The target is a DUF2384 domain-containing protein.

Target sequence: MAIQHKTADKRREMGAAAMRTYPNISHAWGLKESEAALLLGVPDSTYRRWKQAPENARLDANHLERMSLILGIYKALHILLPSKEAADSWLQRANRNPLFAGHTPMERLLNGQVSDLYVVRQHLDATRGGGHA

Starting minibinder sequence: MSVAEKAVKEIKKNKGKKDPKLLANDIKNEVESEEQAKELRKALKKLSKTATSEEKQVIDDLFFELI

Modelled complex:
């Protein structure tokens, strides 16, 4: 049994878990299927196949990085905002913060770069954890 | 009174008299530190559990200004 077999099994388990969760998050955010696929960095047909059979999803390191950032954004919003409705709507509301310049945070995310996910995640983490225990 | 305690009292007292966005902006302008912002967010989260629809509108507008 190769040592790399255990690492591949771990990645497969992470990808399956992610694909059981992410479609629900994308739905809560009001995303079209094509938009959800774009954030994850996969073609629409790939996203549909993985959504239907999460155990068969084969997320590579880049997909898992995007997923980690997406889940972190979701978690941070639900910590920061008082209700599920507010947390699920924040990305779709115009935001005057210079990072968004009056556009929605979702517009920034839908540029499709991993750096856009990182910037939004870092902003929320800083707001959540800036100087508090 | 803290900024957070003052804000909660002002939101409860308003009863639709002041425009929600204006009240939210006035309250935001009293926040001078991240510690005050953290305390305010915590207090608003607690208030939102029992808030009227008018109060929720102010709370939502204020949260979106703080984040």
């Amino acid at each position: 049994m190769a040592i790399q077999h255990k690492t591949a099994d771990k990645r497969r388990e992470m990808g399956a878990a992610a694909m059981r969760t992410y479609p629900n998050i994308s739905h809560a955010w009001g995303l079209k299927e094509s938009e959800a696929a774009l954030l994850l960095g996969v073609p629409d047909s790939t996203y549909r196949r993985w959504k239907q059979a999460p155990e068969n999803a084969r997320l590579d390191a880049n997909h898992l990085e995007r997923m980690s950032l997406i889940l972190g954004i979701y978690k941070a919003l639900h910590i920061l905002l008082p209700s599920k409705e507010a947390a699920d709507s924040w990305l779709q509301r115009a935001n005057r913060n210079p990072l968004f310049a009056g556009h929605t945070p979702m517009e920034r995310l839908l540029n499709g770069q991993v750096s856009d996910l990182y910037v939004v995640r870092q902003h929320l983490d800083a707001t959540r954890g800036g100087g508090h225990a | 009174m803290s900024v957070a305690e003052k804000a909660v009292k002002e939101i409860k007292k308003n009863k639709g008299k002041k425009d929600p966005k204006l009240l939210a902006n006035d309250i935001k302008n009293e926040v001078e530190s991240e510690e005050q912002a953290k305390e305010l967010r915590k207090a608003l989260k607690k208030l939102s559990k029992t808030a009227t629809s008018e109060e929720k509108q102010v709370i939502d507008d204020l949260f979106f200004e703080l984040i």

All structures and effects on binding described here are computed predictions, and none has been tested by experiment.

## Mutant 1: F64W

F64, in helix 4 of the binder, rests against target W90 and R93. The F64W mutation is predicted to reduce affinity, so the starting sequence remains the working design. The mutant cannot be placed on the target with confidence, which leaves its contacts unknown. One possibility is that a site suited to a phenyl ring has too little room for the larger indole.

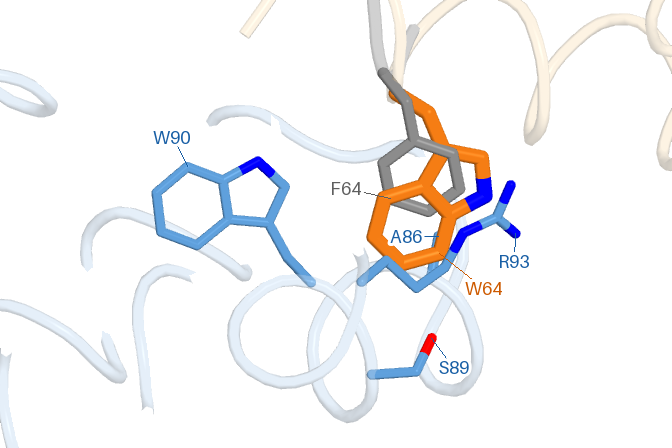
F64W and target A86, S89, W90 and R93, with the old side chain in gray, the new one in orange and target residues in blue. Throughout, dashed lines are the polar contacts of just the one model drawn; only those that persist from model to model count as bonds in the text.

## Mutant 2: K45E

K45, in binder helix 3, hydrogen-bonds to the backbone of target I79 and lies against target P82. With K45E, the binder is expected to be looser than the working design, and the mutation is dropped. No reliable bound arrangement emerges. Lysine can donate a hydrogen bond to a backbone carbonyl and glutamate ordinarily cannot, so losing that bond is a plausible cause.

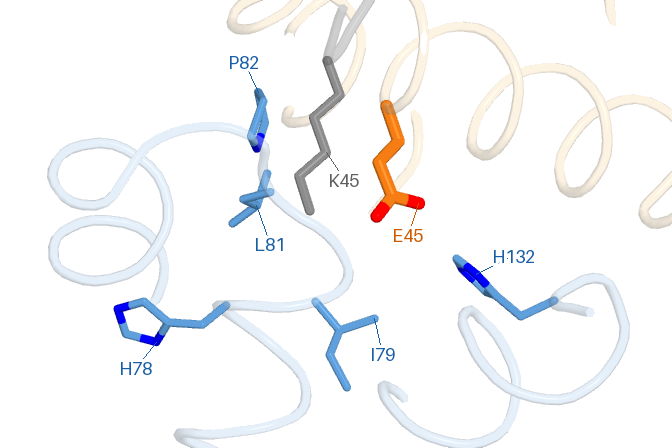
K45E and target H78, I79, L81, P82 and H132.

## Mutant 3: L47F

L47, also in binder helix 3, has no lasting contact with the target. Once L47F is made, the binder is predicted to grip the target more tightly, and this mutant becomes the working design. F47 makes no lasting contact either, so the interface does not explain the gain. The larger ring may improve packing within the binder itself.

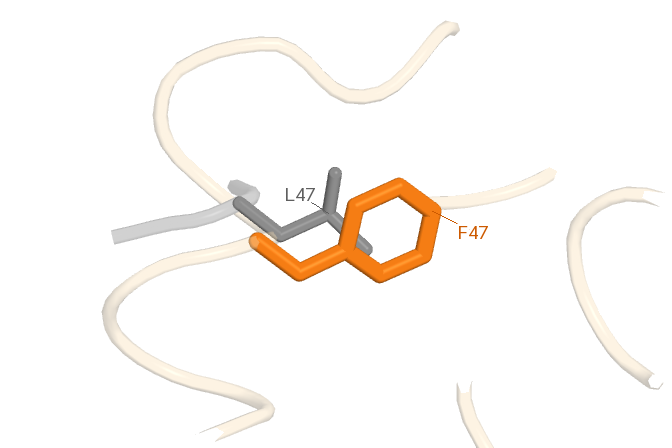
L47F, with no target residue close enough to be drawn.

## Mutant 4: S48P

The next residue in binder helix 3, S48, only grazes target P82. Under S48P, the computed interaction is strongly disfavored, and the working design keeps its serine. The model gives no dependable placement for the mutant. Proline lacks the backbone NH needed for helical hydrogen bonding, and it probably distorts the helix that presents binder K45 to the target.

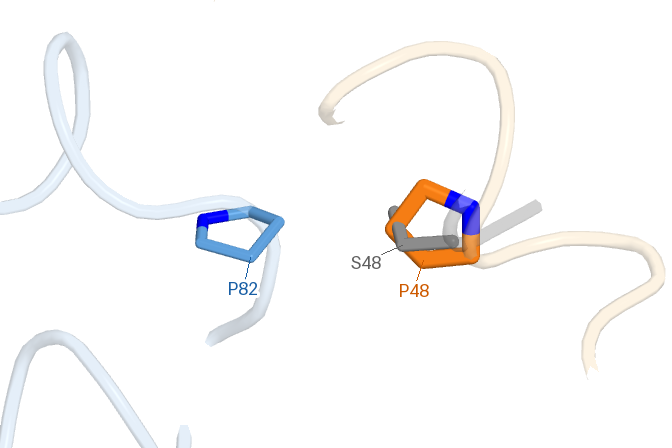
S48P and target P82.

## Mutant 5: D61S

D61, in binder helix 4, makes marginal contact with target R93. D61S is predicted to be affinity-reducing and is not kept. How this mutant would sit on the target is uncertain. Opposite charges attract even without close packing, so the aspartate may offer the arginine something that a neutral serine cannot.

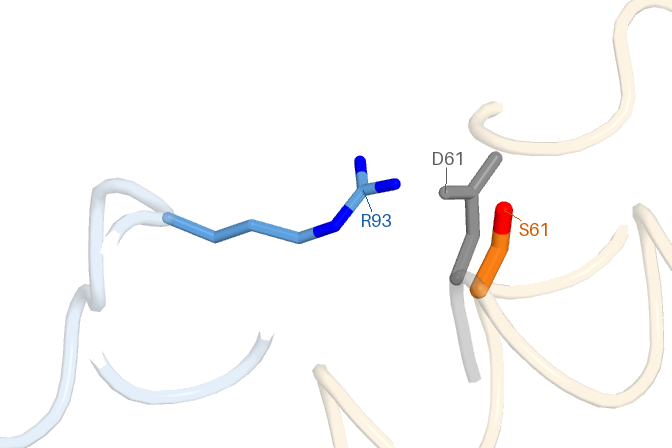
D61S and target R93.

## Mutant 6: E65R

E65, in binder helix 4, forms a salt bridge with R96 in a target loop. The E65R mutant is expected to bind far more loosely than the working design and is discarded. Its position on the target is unresolved. The likely cause is the loss of the acidic partner for R96, perhaps made worse by setting one arginine opposite another.

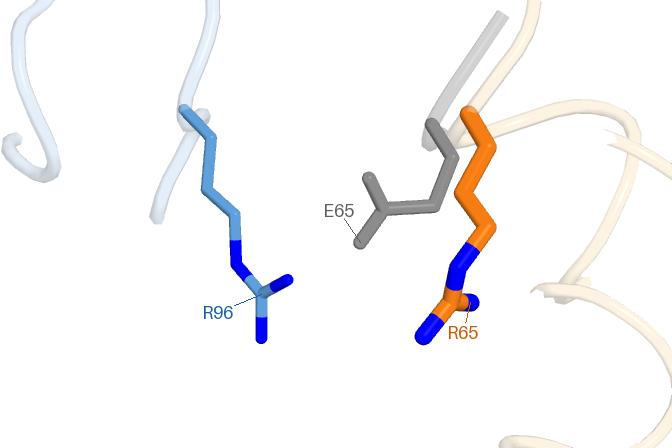
E65R and target R96.

## Mutant 7: K45L

This mutation returns to binder K45, which bonds to the backbone of target I79 and touches target P82. With leucine in its place, the binder is predicted to hold the target less tightly, so K45 stays. Again the complex cannot be modeled reliably. Leucine could in principle cover a proline ring, but like glutamate it has no side-chain donor. Together, the two mutants suggest that lysine's reach and hydrogen bond matter here.

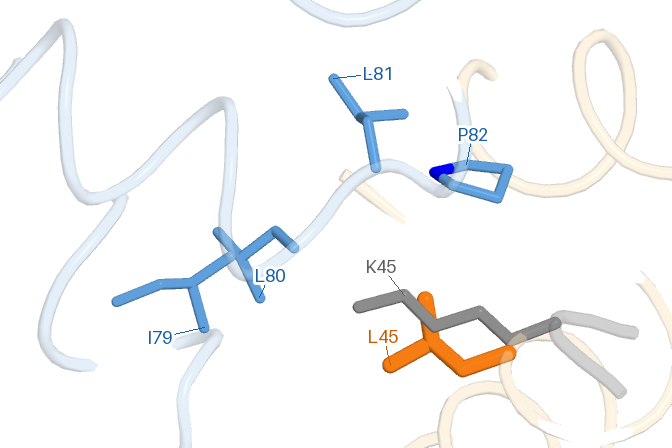
K45L and target I79, L80, L81 and P82.

## Mutant 8: S48H

Binder S48, at the fringe of target P82, now becomes histidine. The modeled interaction is strongly favored, and S48H joins L47F in the working design. H48 lies against P82, which the serine scarcely reached. A flat imidazole ring is a good partner for a proline ring and, unlike proline at this position, leaves the helical backbone bonds available. The fuller contact probably accounts for the gain.

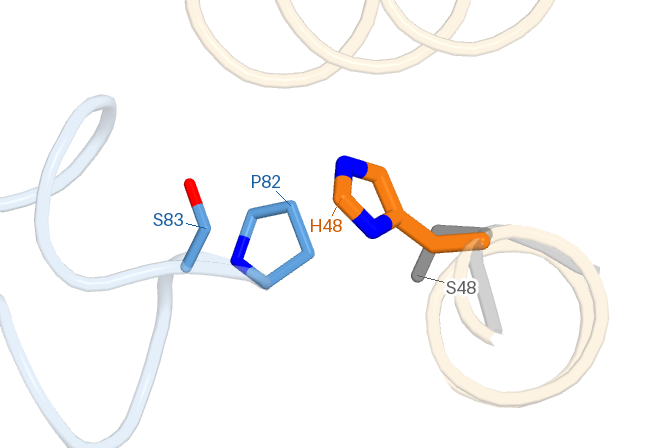
S48H and target P82 and S83.

## Mutant 9: D60K

D60, in binder helix 4, brushes target P82, S83 and A86. D60K is predicted to enhance affinity and is carried forward. K60 lies along target E85 and A86 and forms a salt bridge with E85. Elsewhere, binder K21 comes into contact with target R93, and binder F64 with target S89. The likeliest explanation is that a short acid near an acidic target residue has given way to a long side chain of complementary charge.

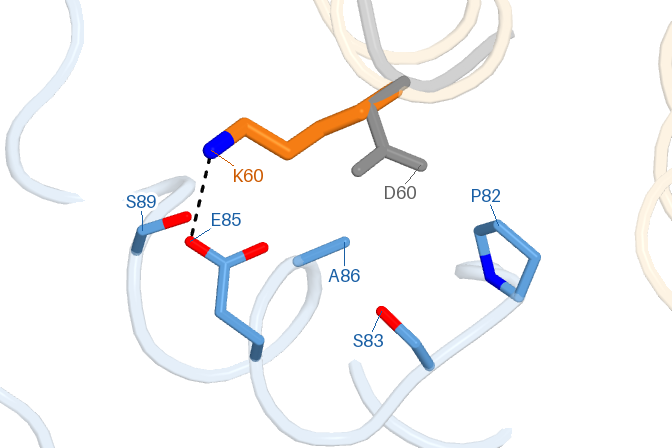
D60K and target P82, S83, E85, A86 and S89.

## Mutant 10: T52N

T52 sits in a binder loop and does not consistently touch the target. The T52N mutant is expected to bind about as well as the working design, which stays unchanged. N52 is likewise free of the target, so exchanging one small polar residue for another seems to matter little here.

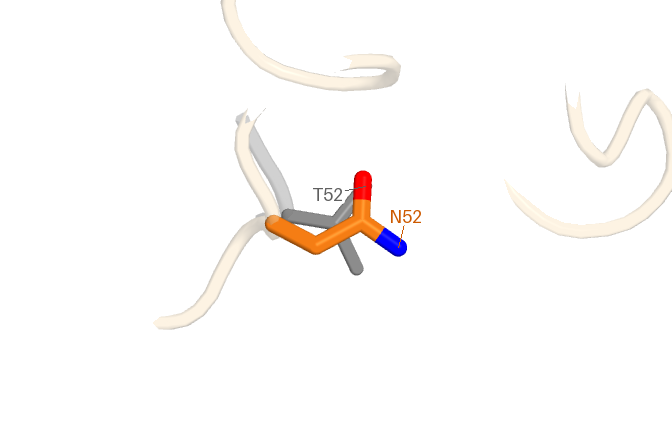
T52N, with no target residue near enough to show.

## Mutant 11: E65K

Binder E65, the salt-bridge partner of target R96, is now replaced by lysine. Once E65K is made, the predicted grip loosens, so the glutamate is retained. K65 keeps no stable contact with the target. The hydrogen bond from binder N25 to R96 also disappears, binder K21 withdraws from target R93, and binder K60 comes near the like charge of R93. As with E65R, removing the acid appears to cost the binder its hold on this basic loop.

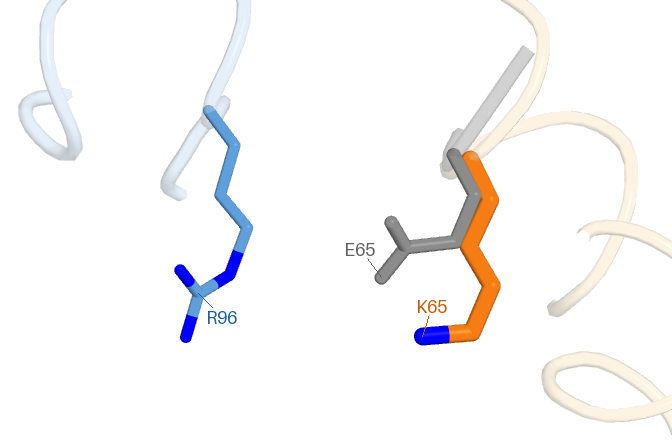
E65K and target R96.

## Mutant 12: A37K

A37, in binder helix 3, has no persistent partner on the target. Under A37K, the computed interaction is essentially unaffected, and the mutation is not adopted. Despite its length, K37 finds no partner either, which probably explains why the added charge makes so little difference.

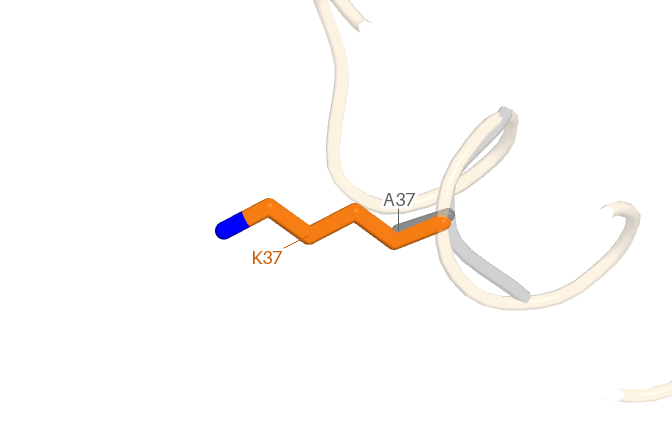
A37K, with no target residue close enough to appear.

## Mutant 13: E65Y

Here an uncharged aromatic residue replaces binder E65 opposite target R96. E65Y is predicted to lower affinity and is set aside. Y65 does lie against R96, as aromatic rings often do with arginine, but the salt bridge is gone. Binder K21 also loses contact with target R93, and binder F64 with target S89. Since arginine, lysine and tyrosine all fall short, the position seems to need a negative charge, and simply avoiding a positive one is not enough.

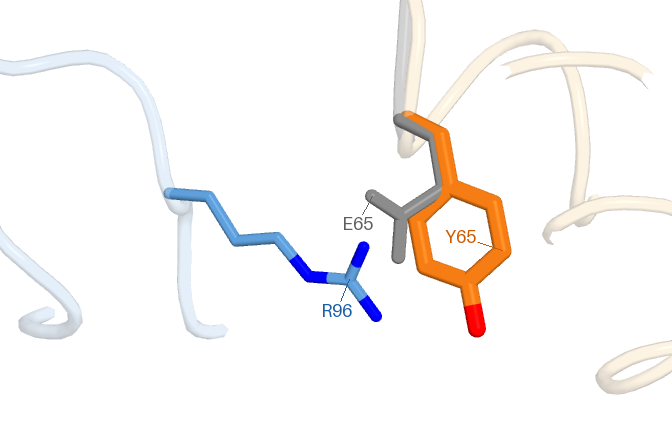
E65Y and target R96.

## Mutant 14: N25R

N25, in binder helix 2, hydrogen-bonds to target R96. The N25R mutant is expected to bind more tightly and becomes the working design. R25 trades the hydrogen bond for packing against R96, although this brings two positive charges together. Binder E65 now lies against R96 as well, while binder K21 loses its packing with target R93 and binder K60 approaches that arginine.

Charge alone would not predict this result. Arginine side chains can stack, however, and the nearby E65 may offset their repulsion. That could explain why an arginine suits position 25, where the acid is preserved, but not position 65, where it is removed.

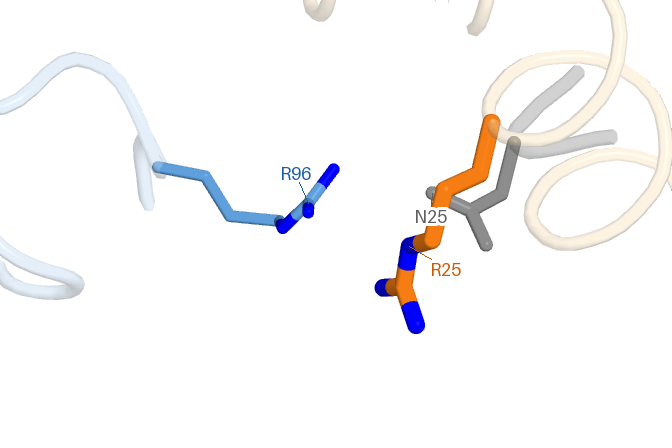
N25R and target R96.

## Mutant 15: N29K

N29, further along binder helix 2, makes no regular contact with the target. With N29K, the binder is predicted to grip about as tightly as before, and the working design keeps N29. K29 also stays clear of the target. Binder K21 and D61 settle against target R93, binder K60 moves away from it, and binder E65 loses its packing against target R96. These shifts apparently balance out or count for little.

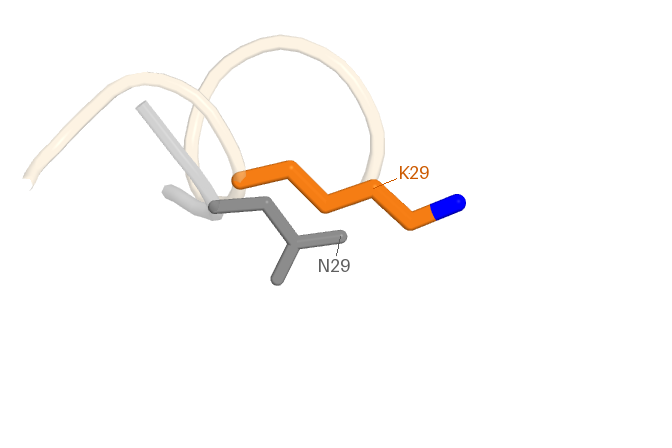
N29K, with no target residue near enough to be drawn.

## Mutant 16: F63W

F63, in binder helix 4, lies against L81 and P82 in a target loop. Under F63W, the modeled interaction is strongly disfavored, and the phenylalanine is kept. W63 still touches both residues and also reaches target L80, while binder F64 loses contact with target S89. The indole may be too bulky for the site and push its neighbor out of position. Touching more of the target does not necessarily mean fitting it better.

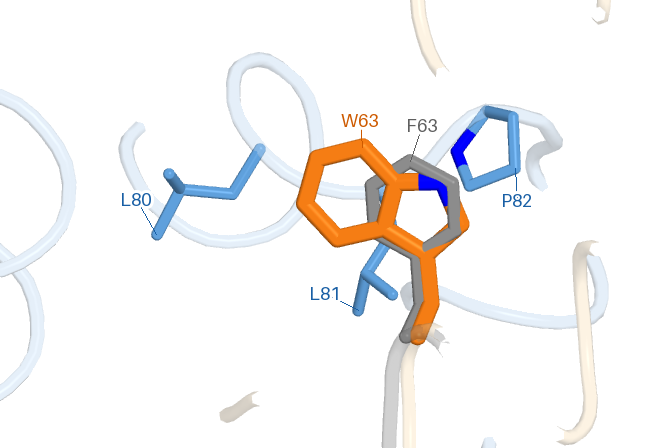
F63W and target L80, L81 and P82.

## The final design

The best design overall carries N25R/L47F/S48H/D60K. It is predicted to bind far better than the starting minibinder, and its interface is modeled with confidence.

Final sequence: MSVAEKAVKEIKKNKGKKDPKLLARDIKNEVESEEQAKELRKALKKFHKTATSEEKQVIKDLFFELI

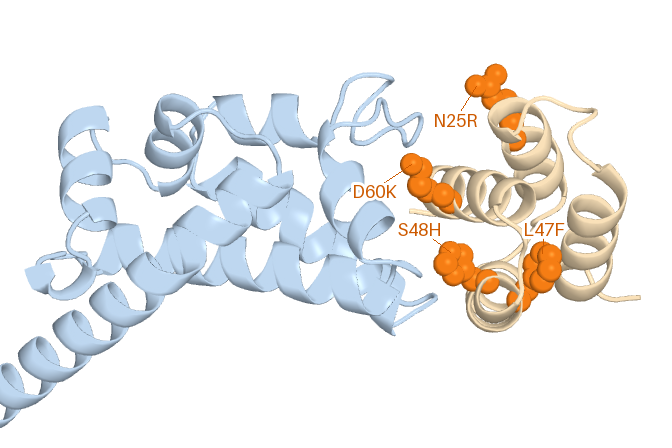
The final complex, with the target in pale blue, the binder in pale orange and the side chains that differ from the start as orange spheres.

## What the target wants from a binder

The predictions favor a closely fitted hydrophobic center over target L80, L81, P82 and W90. Binder F63 covers L81 and P82, while binder F64 meets target L81, A86, S89, W90 and R93. Phenylalanine is preferred to tryptophan at both positions. Binder I67 adds aliphatic contact with target L80, L81 and W90, and its backbone bonds to target H123. Binder R41 bonds to the backbone of target T127. Neither I67 nor R41 was varied, so their importance is inferred from contacts alone.

Binder helix 3 is best served by a long hydrogen-bond donor at position 45, directed at the backbone of target I79, and by a histidine ring at position 48 against target P82. Phenylalanine is favored over leucine at binder position 47, although it does not engage the target.

Around this center, the predictions mostly favor complementary charges: binder K60 with target E85, binder D61 with target R93, and binder E65 with target R96. Binder R25 is an exception, favored against R96 with E65 in place.

The changes to avoid are enlarging binder F63 or F64, removing the donor at position 45, putting proline at position 48, and giving up the acids at positions 61 and 65. The mutations tried at binder positions 29, 37 and 52, which do not engage the target, leave predicted binding about the same.